# Mutations in a minibinder against a GNAT acetyltransferase domain

The target was an acetyltransferase (GNAT) domain-containing protein from Alphaproteobacteria, possibly represented here by a single domain. The site examined comprised strands and loops near its N-terminus, a neighboring hairpin and one face of a helix.

Target sequence: MAEYPLVTGHAAWVALATPPPGIAFAREEGRLDPAEYTALVRASGLVRPVDDAARMAAMVAGSNLIVTARDATGRLLGAARSFTDFAYGCYLSDLCVDPAGQGQGIGRALIAETKRILGPGCMLLLLSAPDPMTWYPKLGMERVANGFIIRRDG

Starting 73-residue binder: SDERRIIINAPDKNVDFYKQILKYYIKNEDNPKMLAALKEALEAVEDGKKPSQIVVTSDGKQELFYGDDYLKQ

Predicted complex (target, then binder):
């Protein structure tokens, strides 16, 4: 059950697409250091193959939309790593926030910024991790019941 | 078209924050148009401008917003 009100429509999400105070957002697909990204993922507790450097590098290189959140020193505090055609659909694969940046609304603002970039005609879809602290509908996203999956091995 | 953006939201219009993060991106930017725009934004902040938000795009545009003006984008 969502702890935040449902945010309906593109314009309402755009209104939330403001970095928290002291945070800068930028698109860094094609230029993000995989080692820096891996360190963020590890710190965030998001379960990914962080000990497989080649696979992590492939994940970063294969994503065409990566929005980062950085503090004034340039420290990477969060990222939303997505796959999109910029026309109809976007899958947000990783939403990561360093514990040092938690409690500021970085995660929700990264979702909103991703949606702003995508435009009104492009949906943003994600799968919640089992960890309830990361993906709850408390971010204002609509829960859907019509997803289907073929699971990956490993 | 080029959609890469850097969006900076200043806590209480903190000039030192802007100087730090703009210098970080200037050091790490290799796109000539975006680099020039970042330097223009830094110069404006050094000249005493106190925007609530700075937006710099890879086509070389930089925009300074004051108050809630960034909500009108």
């Amino acid at each position: 059950m969502a702890e935040y009100p449902l945010v309906t429509g593109h314009a309402a999400w755009v209104a939330l697409a403001t970095p928290p105070p002291g945070i800068a957002f930028a698109r860094e697909e094609g230029r993000l250091d995989p080692a820096e990204y891996t360190a963020l993922v590890r710190a965030s507790g998001l379960v990914r193959p962080v000990d497989d450097a080649a696979r992590m590098a492939a994940m970063v290189a294969g994503s065409n939309l990566i929005v980062t959140a950085r503090d004034a020193t340039g420290r990477l505090l969060g990222a939303a790593r997505s796959f999109t055609d910029f026309a109809y659909g976007c899958y947000l694969s990783d939403l990561c926030v360093d514990p040092a940046g938690q409690g500021q609304g970085i995660g929700r603002a990264l979702i909103a910024e991703t949606k702003r970039i995508l435009g009104p005609g492009c949906m943003l879809l994600l799968l919640s991790a089992p960890d309830p602290m990361t993906w709850y509908p408390k971010l204002g996203m609509e829960r859907v019941a019509n997803g289907f999956i073929i699971r990956r091995d490993g | 078209s080029d959609e890469r953006r850097i969006i900076i939201n200043a806590p209480d219009k903190n000039v030192d924050f802007y100087k730090q993060i703009l210098k970080y991106y200037i050091k790490n930017e290799d796109n000539p148009k975006m680099l020039a725009a970042l330097k223009e934004a830094l110069e404006a902040v050094e000249d005493g401008k106190k925007p609530s938000q700075i937006v710099v795009t890879s086509d070389g545009k930089q925009e300074l917003f004051y108050g809630d003006d960034y909500l009108k984008q």

All structures and effects on binding were computational judgments from a structure prediction model, not measurements. Each mutant was built on and compared with the template, meaning the best design up to that point.

## 1. Asparagine 28 to arginine

For asparagine 28 to arginine, in the binder's first helix, the model expected binding to rise. The starting design could not be placed reliably on the target, whereas in the mutant the backbone of Arg28 hydrogen-bonded to target Arg31. A backbone bond does not require arginine, so this contact did not fully explain the gain. The mutant became the template.

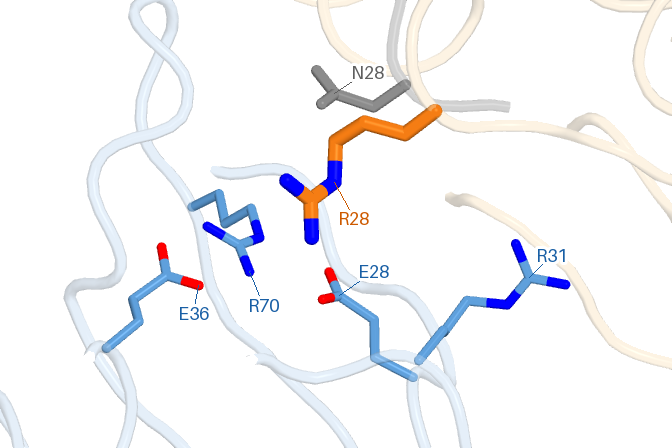
Asparagine 28 to arginine, with the old side chain in gray, the new one in orange, and target Glu28, Arg31, Glu36 and Arg70 in blue. These views use one predicted model apiece and draw its polar contacts as dashes; only those that persist from model to model count as bonds in the text.

## 2. Tyrosine 24 to phenylalanine

The binder bearing tyrosine 24 to phenylalanine was predicted to stick to the target better than the template. Both rings, projecting from the first helix, lay against target Arg70 and Gly74. Removing the hydroxyl cost a hydrogen bond to Arg70, but binder Arg28 gained a salt bridge with target Glu28. The ring therefore appeared to matter more than its hydroxyl. The mutation was carried forward.

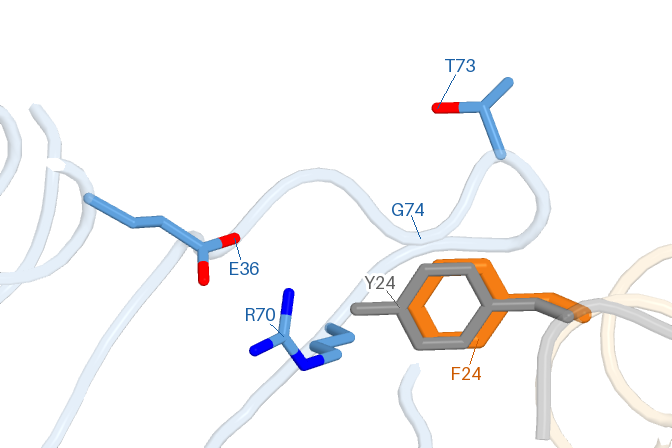
Tyrosine 24 to phenylalanine, with target Glu36, Arg70, Thr73 and Gly74.

## 3. Isoleucine 21 to leucine

Isoleucine 21 to leucine, in the same helix, hurt predicted binding. Both isomers touched target Ala24 and Ala72, so the contacts offered no explanation. Isoleucine's branch near the backbone may have fitted these small side chains more closely. Ile21 was retained.

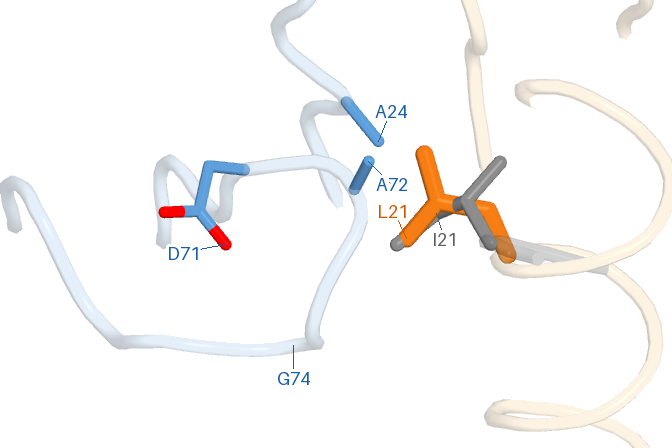
Isoleucine 21 to leucine, with target Ala24, Asp71, Ala72 and Gly74.

## 4. Isoleucine 6 to serine

In the isoleucine 6 to serine mutant, the binder's modelled hold on the target was far weaker. Ile6, in the binder's first strand, had rested on target Ala26, and with serine no dependable binding arrangement emerged. Serine is small, polar and less inclined to form strands, so both packing and strand shape may have suffered. The template was unchanged.

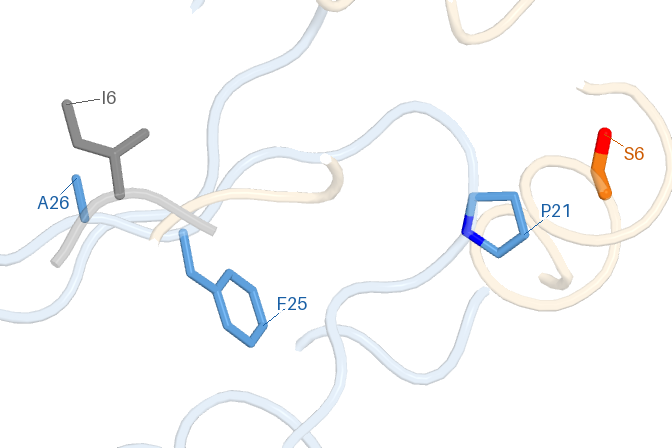
Isoleucine 6 to serine, with the mutant overlaid on the template's pose beside target Pro21, Phe25 and Ala26.

## 5. Phenylalanine 24 to methionine

Introduced into the template, the phenylalanine 24 to methionine mutation loosened predicted binding. Methionine still reached target Gly74 but lost the packing against Arg70. A flexible chain probably could not replace the flat face that a ring offers to an arginine. Phe24 stayed.

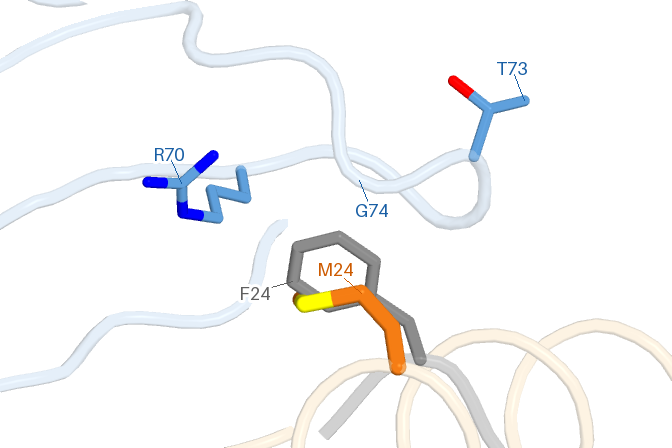
Phenylalanine 24 to methionine, with target Arg70, Thr73 and Gly74.

## 6. Tyrosine 25 to glutamine

For the binder carrying tyrosine 25 to glutamine, the computed association was strongly disfavored relative to the template. Tyr25, in the first helix, had covered target Ala26, and without it the binder's placement became uncertain. Glutamine can form hydrogen bonds but lacks the broad ring that this nonpolar contact seemed to need. The mutation was dropped.

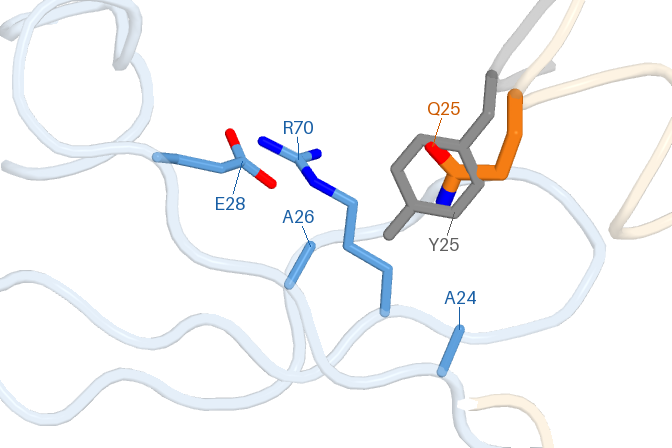
Tyrosine 25 to glutamine, with target Ala24, Ala26, Glu28 and Arg70.

## 7. Phenylalanine 24 to leucine

For phenylalanine 24 to leucine, the model expected binding to fall sharply. The ring's contacts with target Arg70 and Gly74 gave way to a complex with no reliable geometry. Together with the methionine result, this suggested that hydrophobicity alone was insufficient, and that short, branched leucine mimicked the ring even less well. The template kept Phe24.

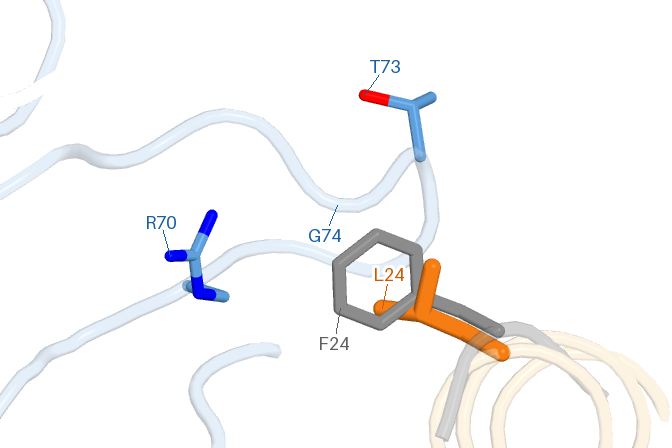
Phenylalanine 24 to leucine, with target Arg70, Thr73 and Gly74.

## 8. Arginine 28 to proline

The binder bearing arginine 28 to proline was predicted to stick far worse than the template. Binder Arg28 had formed a salt bridge with target Glu28 and a backbone hydrogen bond to target Arg31, despite lying near the like charge of target Arg70. The mutant could not be positioned with confidence. Proline removed the charge and probably also distorted the end of the helix. Arg28 was retained.

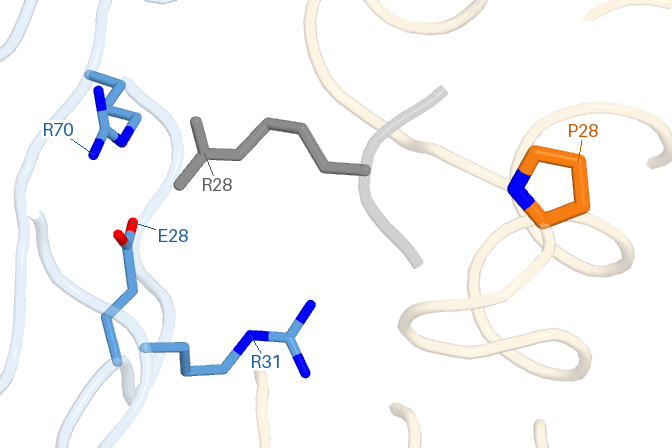
Arginine 28 to proline, with the mutant overlaid on the template's pose beside target Glu28, Arg31 and Arg70.

## 9. Arginine 5 to tyrosine

Arginine 5 to tyrosine, in the first strand, helped predicted binding. Arg5 had pressed against target Arg116, bringing positive charges together. Tyr5 instead packed against target Arg27, Glu113 and Ile117, hydrogen-bonded to Glu113, and paired its backbone with that of Arg27. Binder Tyr25 also gained a hydrogen bond to target Glu28.

A neutral ring with a polar tip plausibly suited this partly charged, partly nonpolar patch while relieving the repulsion. The mutant became the template.

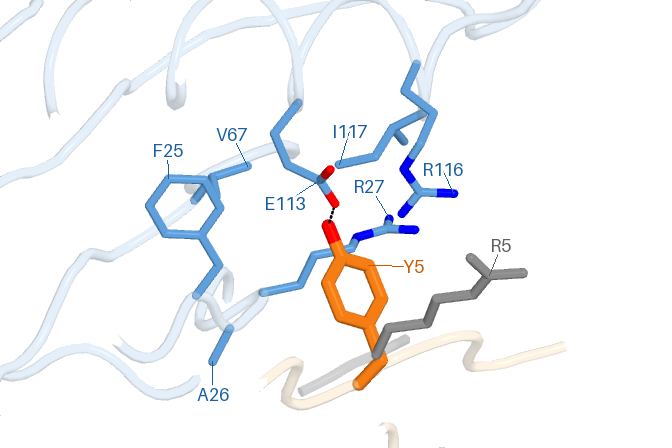
Arginine 5 to tyrosine, with target Phe25, Ala26, Arg27, Val67, Glu113, Arg116 and Ile117.

## 10. Isoleucine 6 to proline

In the isoleucine 6 to proline mutant, the modelled hold on the target was weaker. In this template Ile6 only grazed target Ala24, Phe25 and Ala26, while Pro6 brushed Arg27 in a shifted complex. Binder Tyr5 lost its packing on target Arg27 and its hydrogen bond to Glu113.

Binder Pro11 and Phe17 gained contacts with target Pro19 and Ala24, respectively, and binder Arg4 moved away from the like charge of target Arg31, but these changes did not compensate. As with serine, a poor strand former may have unsettled its neighbors. Ile6 stayed.

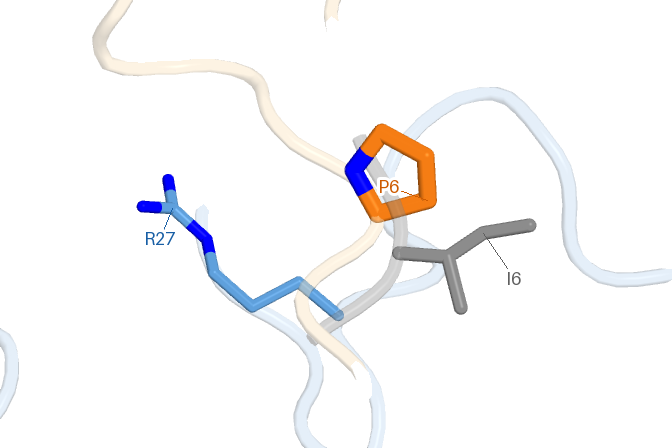
Isoleucine 6 to proline, with the template overlaid on the new pose beside target Arg27.

## 11. Glutamate 29 to aspartate

The glutamate 29 to aspartate mutation, in the loop after the first helix, loosened predicted binding. Both acids formed a salt bridge with target Arg31, but the binder shifted and its Tyr5 lost both packing and hydrogen bonding with target Glu113.

Binder Phe17 gained contact with target Ala24, binder Tyr70 settled on target Arg116, and binder Arg4 again moved away from Arg31. The shorter acid may have kept its salt bridge by pulling the binder into a less favorable position. Glu29 was retained.

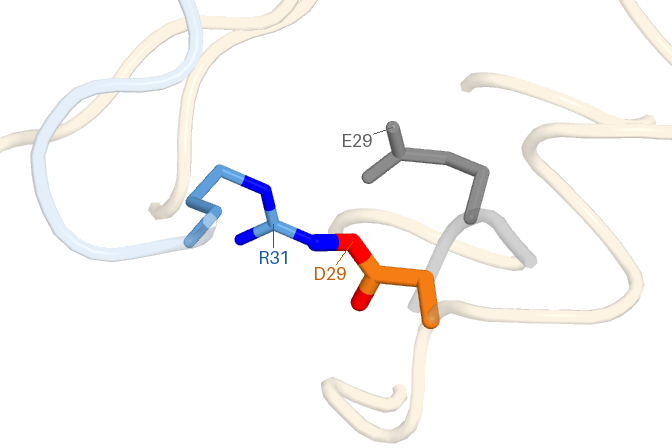
Glutamate 29 to aspartate, with target Arg31.

## 12. Phenylalanine 17 to serine

For the binder carrying phenylalanine 17 to serine, the computed association was disfavored relative to the template. Phe17, in the first helix, had spanned target Gly22 and Ala72, whereas serine scarcely reached Ala72. Binder Ile21 also lost contact with target Ala24, and binder Tyr25 lost its bond to target Glu28. A bulky nonpolar group appeared to seat the helix over these small target residues. The mutation was discarded.

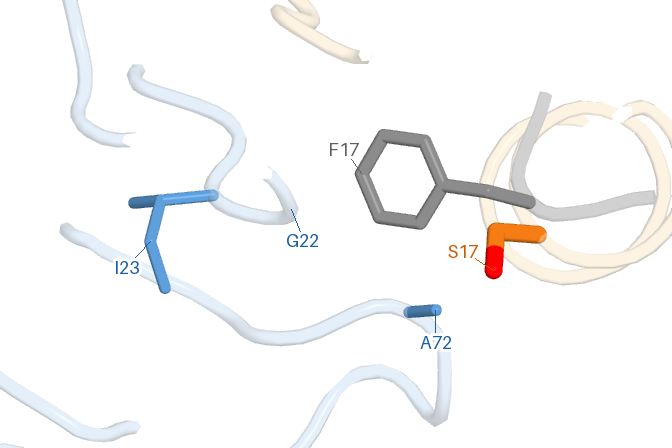
Phenylalanine 17 to serine, with target Gly22, Ile23 and Ala72.

## 13. Tyrosine 70 to glutamate

For tyrosine 70 to glutamate, in a loop near the binder's C-terminus, the model expected binding to fall. The tyrosine had lightly touched target Thr18 and Arg116, while glutamate made no lasting contact, even with the oppositely charged Arg116. The bond between binder Tyr25 and target Glu28 also disappeared, hinting at an indirect effect. The template was unchanged.

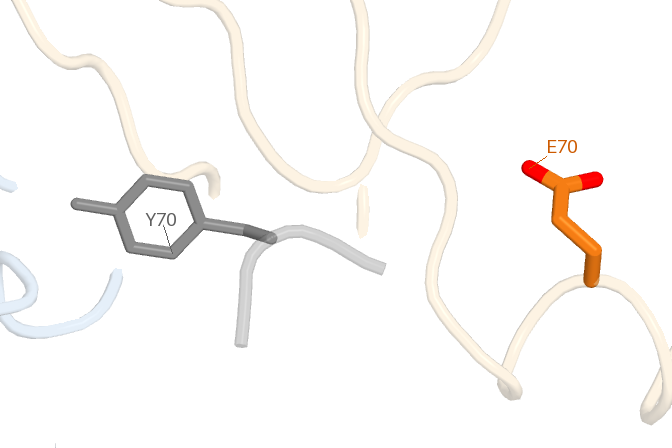
Tyrosine 70 to glutamate, with the template overlaid on the new pose and no target residue close enough to be drawn.

## 14. Proline 11 to leucine

The binder bearing proline 11 to leucine was predicted to stick worse than the template. Pro11, in the loop after the first strand, had lain on target Pro21 and Gly22. Leucine touched Thr18 and Pro21 instead, and the binder moved.

Binder Asn9 gained hydrogen bonds to target Glu113 and the Phe25 backbone, and binder Phe17 reached target Ala24, but binder Tyr5 lost its contacts with target Glu113 and Ile117. Proline's rigidity may have helped keep the strand aligned. Pro11 stayed.

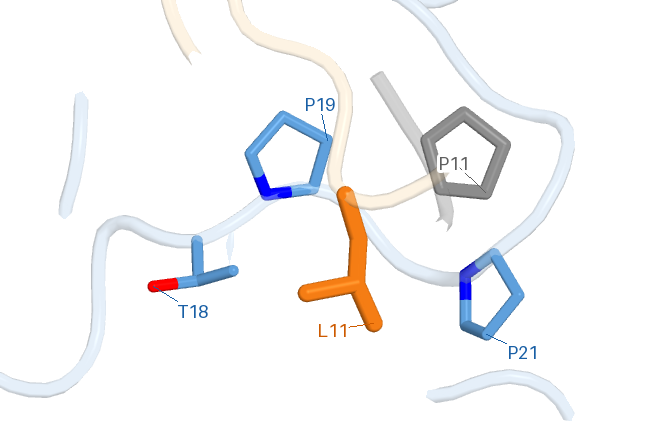
Proline 11 to leucine, with the template overlaid on the new pose beside target Thr18, Pro19 and Pro21.

## 15. Isoleucine 8 to methionine and aspartate 68 to glutamate

Isoleucine 8 to methionine and aspartate 68 to glutamate together helped predicted binding. In the first strand, Met8 rested on target Ala24 just as Ile8 had. At binder loop position 68, neither acid engaged the target consistently. The contacts did not explain the gain, and neither mutation was tested alone, so neither could be credited. Both were carried forward.

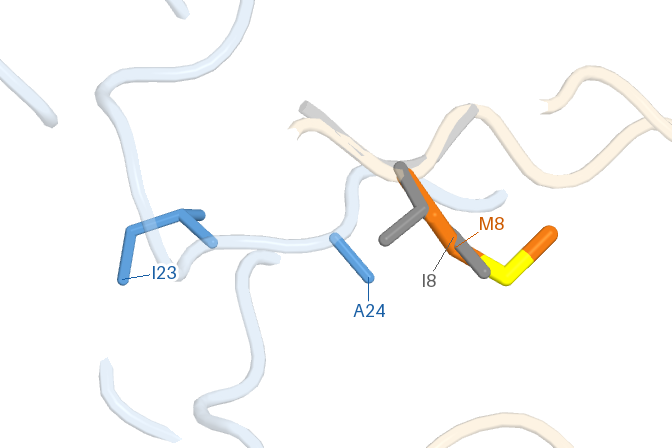
Isoleucine 8 to methionine, with target Ile23 and Ala24.

## 16. Tyrosine 25 to glycine

In the tyrosine 25 to glycine mutant, the modelled hold on the target was far weaker. Tyr25 had packed against target Ala26 and hydrogen-bonded to target Glu28, and glycine maintained no contact. Glycine can also destabilize a helix, but the similarly large loss with glutamine pointed to the missing ring. Tyr25 was retained.

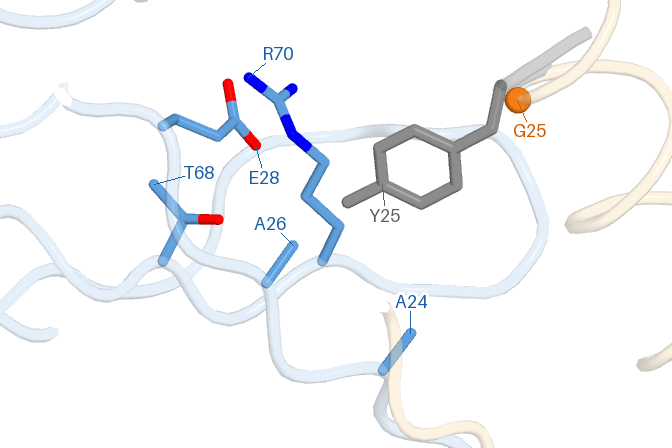
Tyrosine 25 to glycine, with target Ala24, Ala26, Glu28, Thr68 and Arg70.

## 17. Alanine 10 to lysine

The alanine 10 to lysine mutation, in the loop after the first strand, loosened predicted binding. Ala10 had skimmed target Pro21 and Gly22, and lysine packed against Pro21. The backbone bond to target Arg27 passed from binder Tyr5 to Arg4, Tyr5 exchanged its packing on Arg27 for target Ala26, and Arg4 lost its packing on target Arg31.

Binder Glu3 gained a salt bridge with target Arg116, but the larger residue appeared to have pushed the strand out of its preferred alignment. The mutation was not kept.

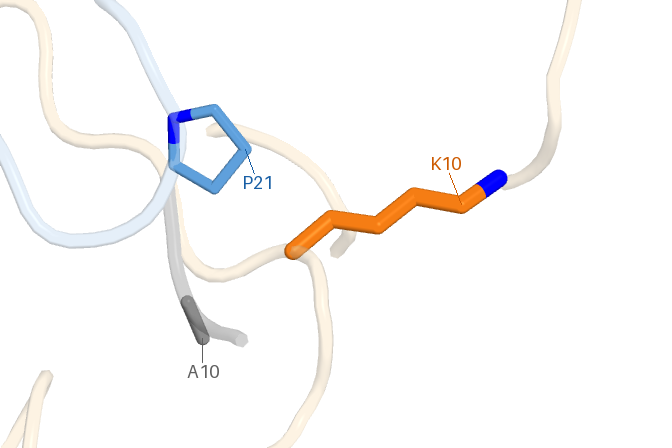
Alanine 10 to lysine, with the template overlaid on the new pose beside target Pro21.

## Final design and interface preferences

The best design was mutant 15, which combined arginine 5 to tyrosine, isoleucine 8 to methionine, tyrosine 24 to phenylalanine, asparagine 28 to arginine and aspartate 68 to glutamate. Its interface was modelled with confidence, and its predicted binding was far better than that of the starting design.

Final sequence: SDERYIIMNAPDKNVDFYKQILKFYIKREDNPKMLAALKEALEAVEDGKKPSQIVVTSDGKQELFYGEDYLKQ

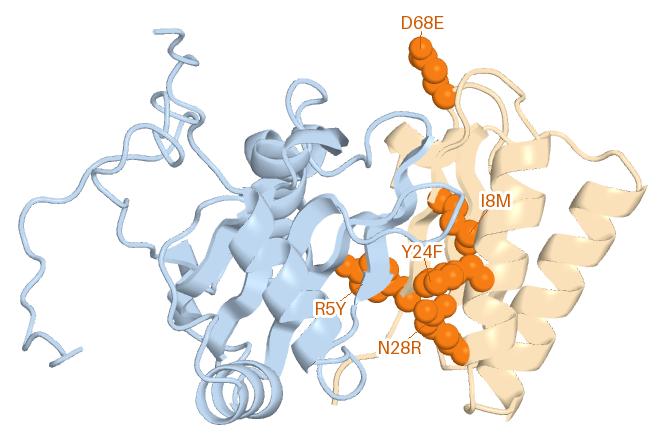
The final complex, with the target in pale blue, the binder in pale orange, and side chains that differ from the start as orange spheres.

The predictions favored a binder strand paired with the target's backbone, through Tyr5 to target Arg27, Ile7 to target Phe25, and Asn9 to target Gly22 and Ile23. Position 5 favored tyrosine over arginine, with the ring against target Ile117 and hydrogen bonds to target Glu113 and Arg116. Nonpolar Ile6 and Met8 covered target Ala26 and Ala24, and compact Ala10 and Pro11 were preferred in the following loop.

On the binder's helix, the predictions favored large nonpolar side chains: Phe17 and Ile21 over target Ala72, Phe24 against target Arg70 and Gly74, and Tyr25 on target Ala26 with a bond to target Glu28. At the periphery, binder Arg28, Glu29 and Tyr70 outperformed the alternatives tried, although the final model showed no steady target contact for Arg28 or Glu29, and binder Asp30 supplied the salt bridge to target Arg31.

The predictions disfavored removing the rings at binder positions 17, 24 and 25, placing serine or proline at position 6, and placing proline at position 28. They also disfavored changes that displaced Tyr5, even when new contacts formed elsewhere.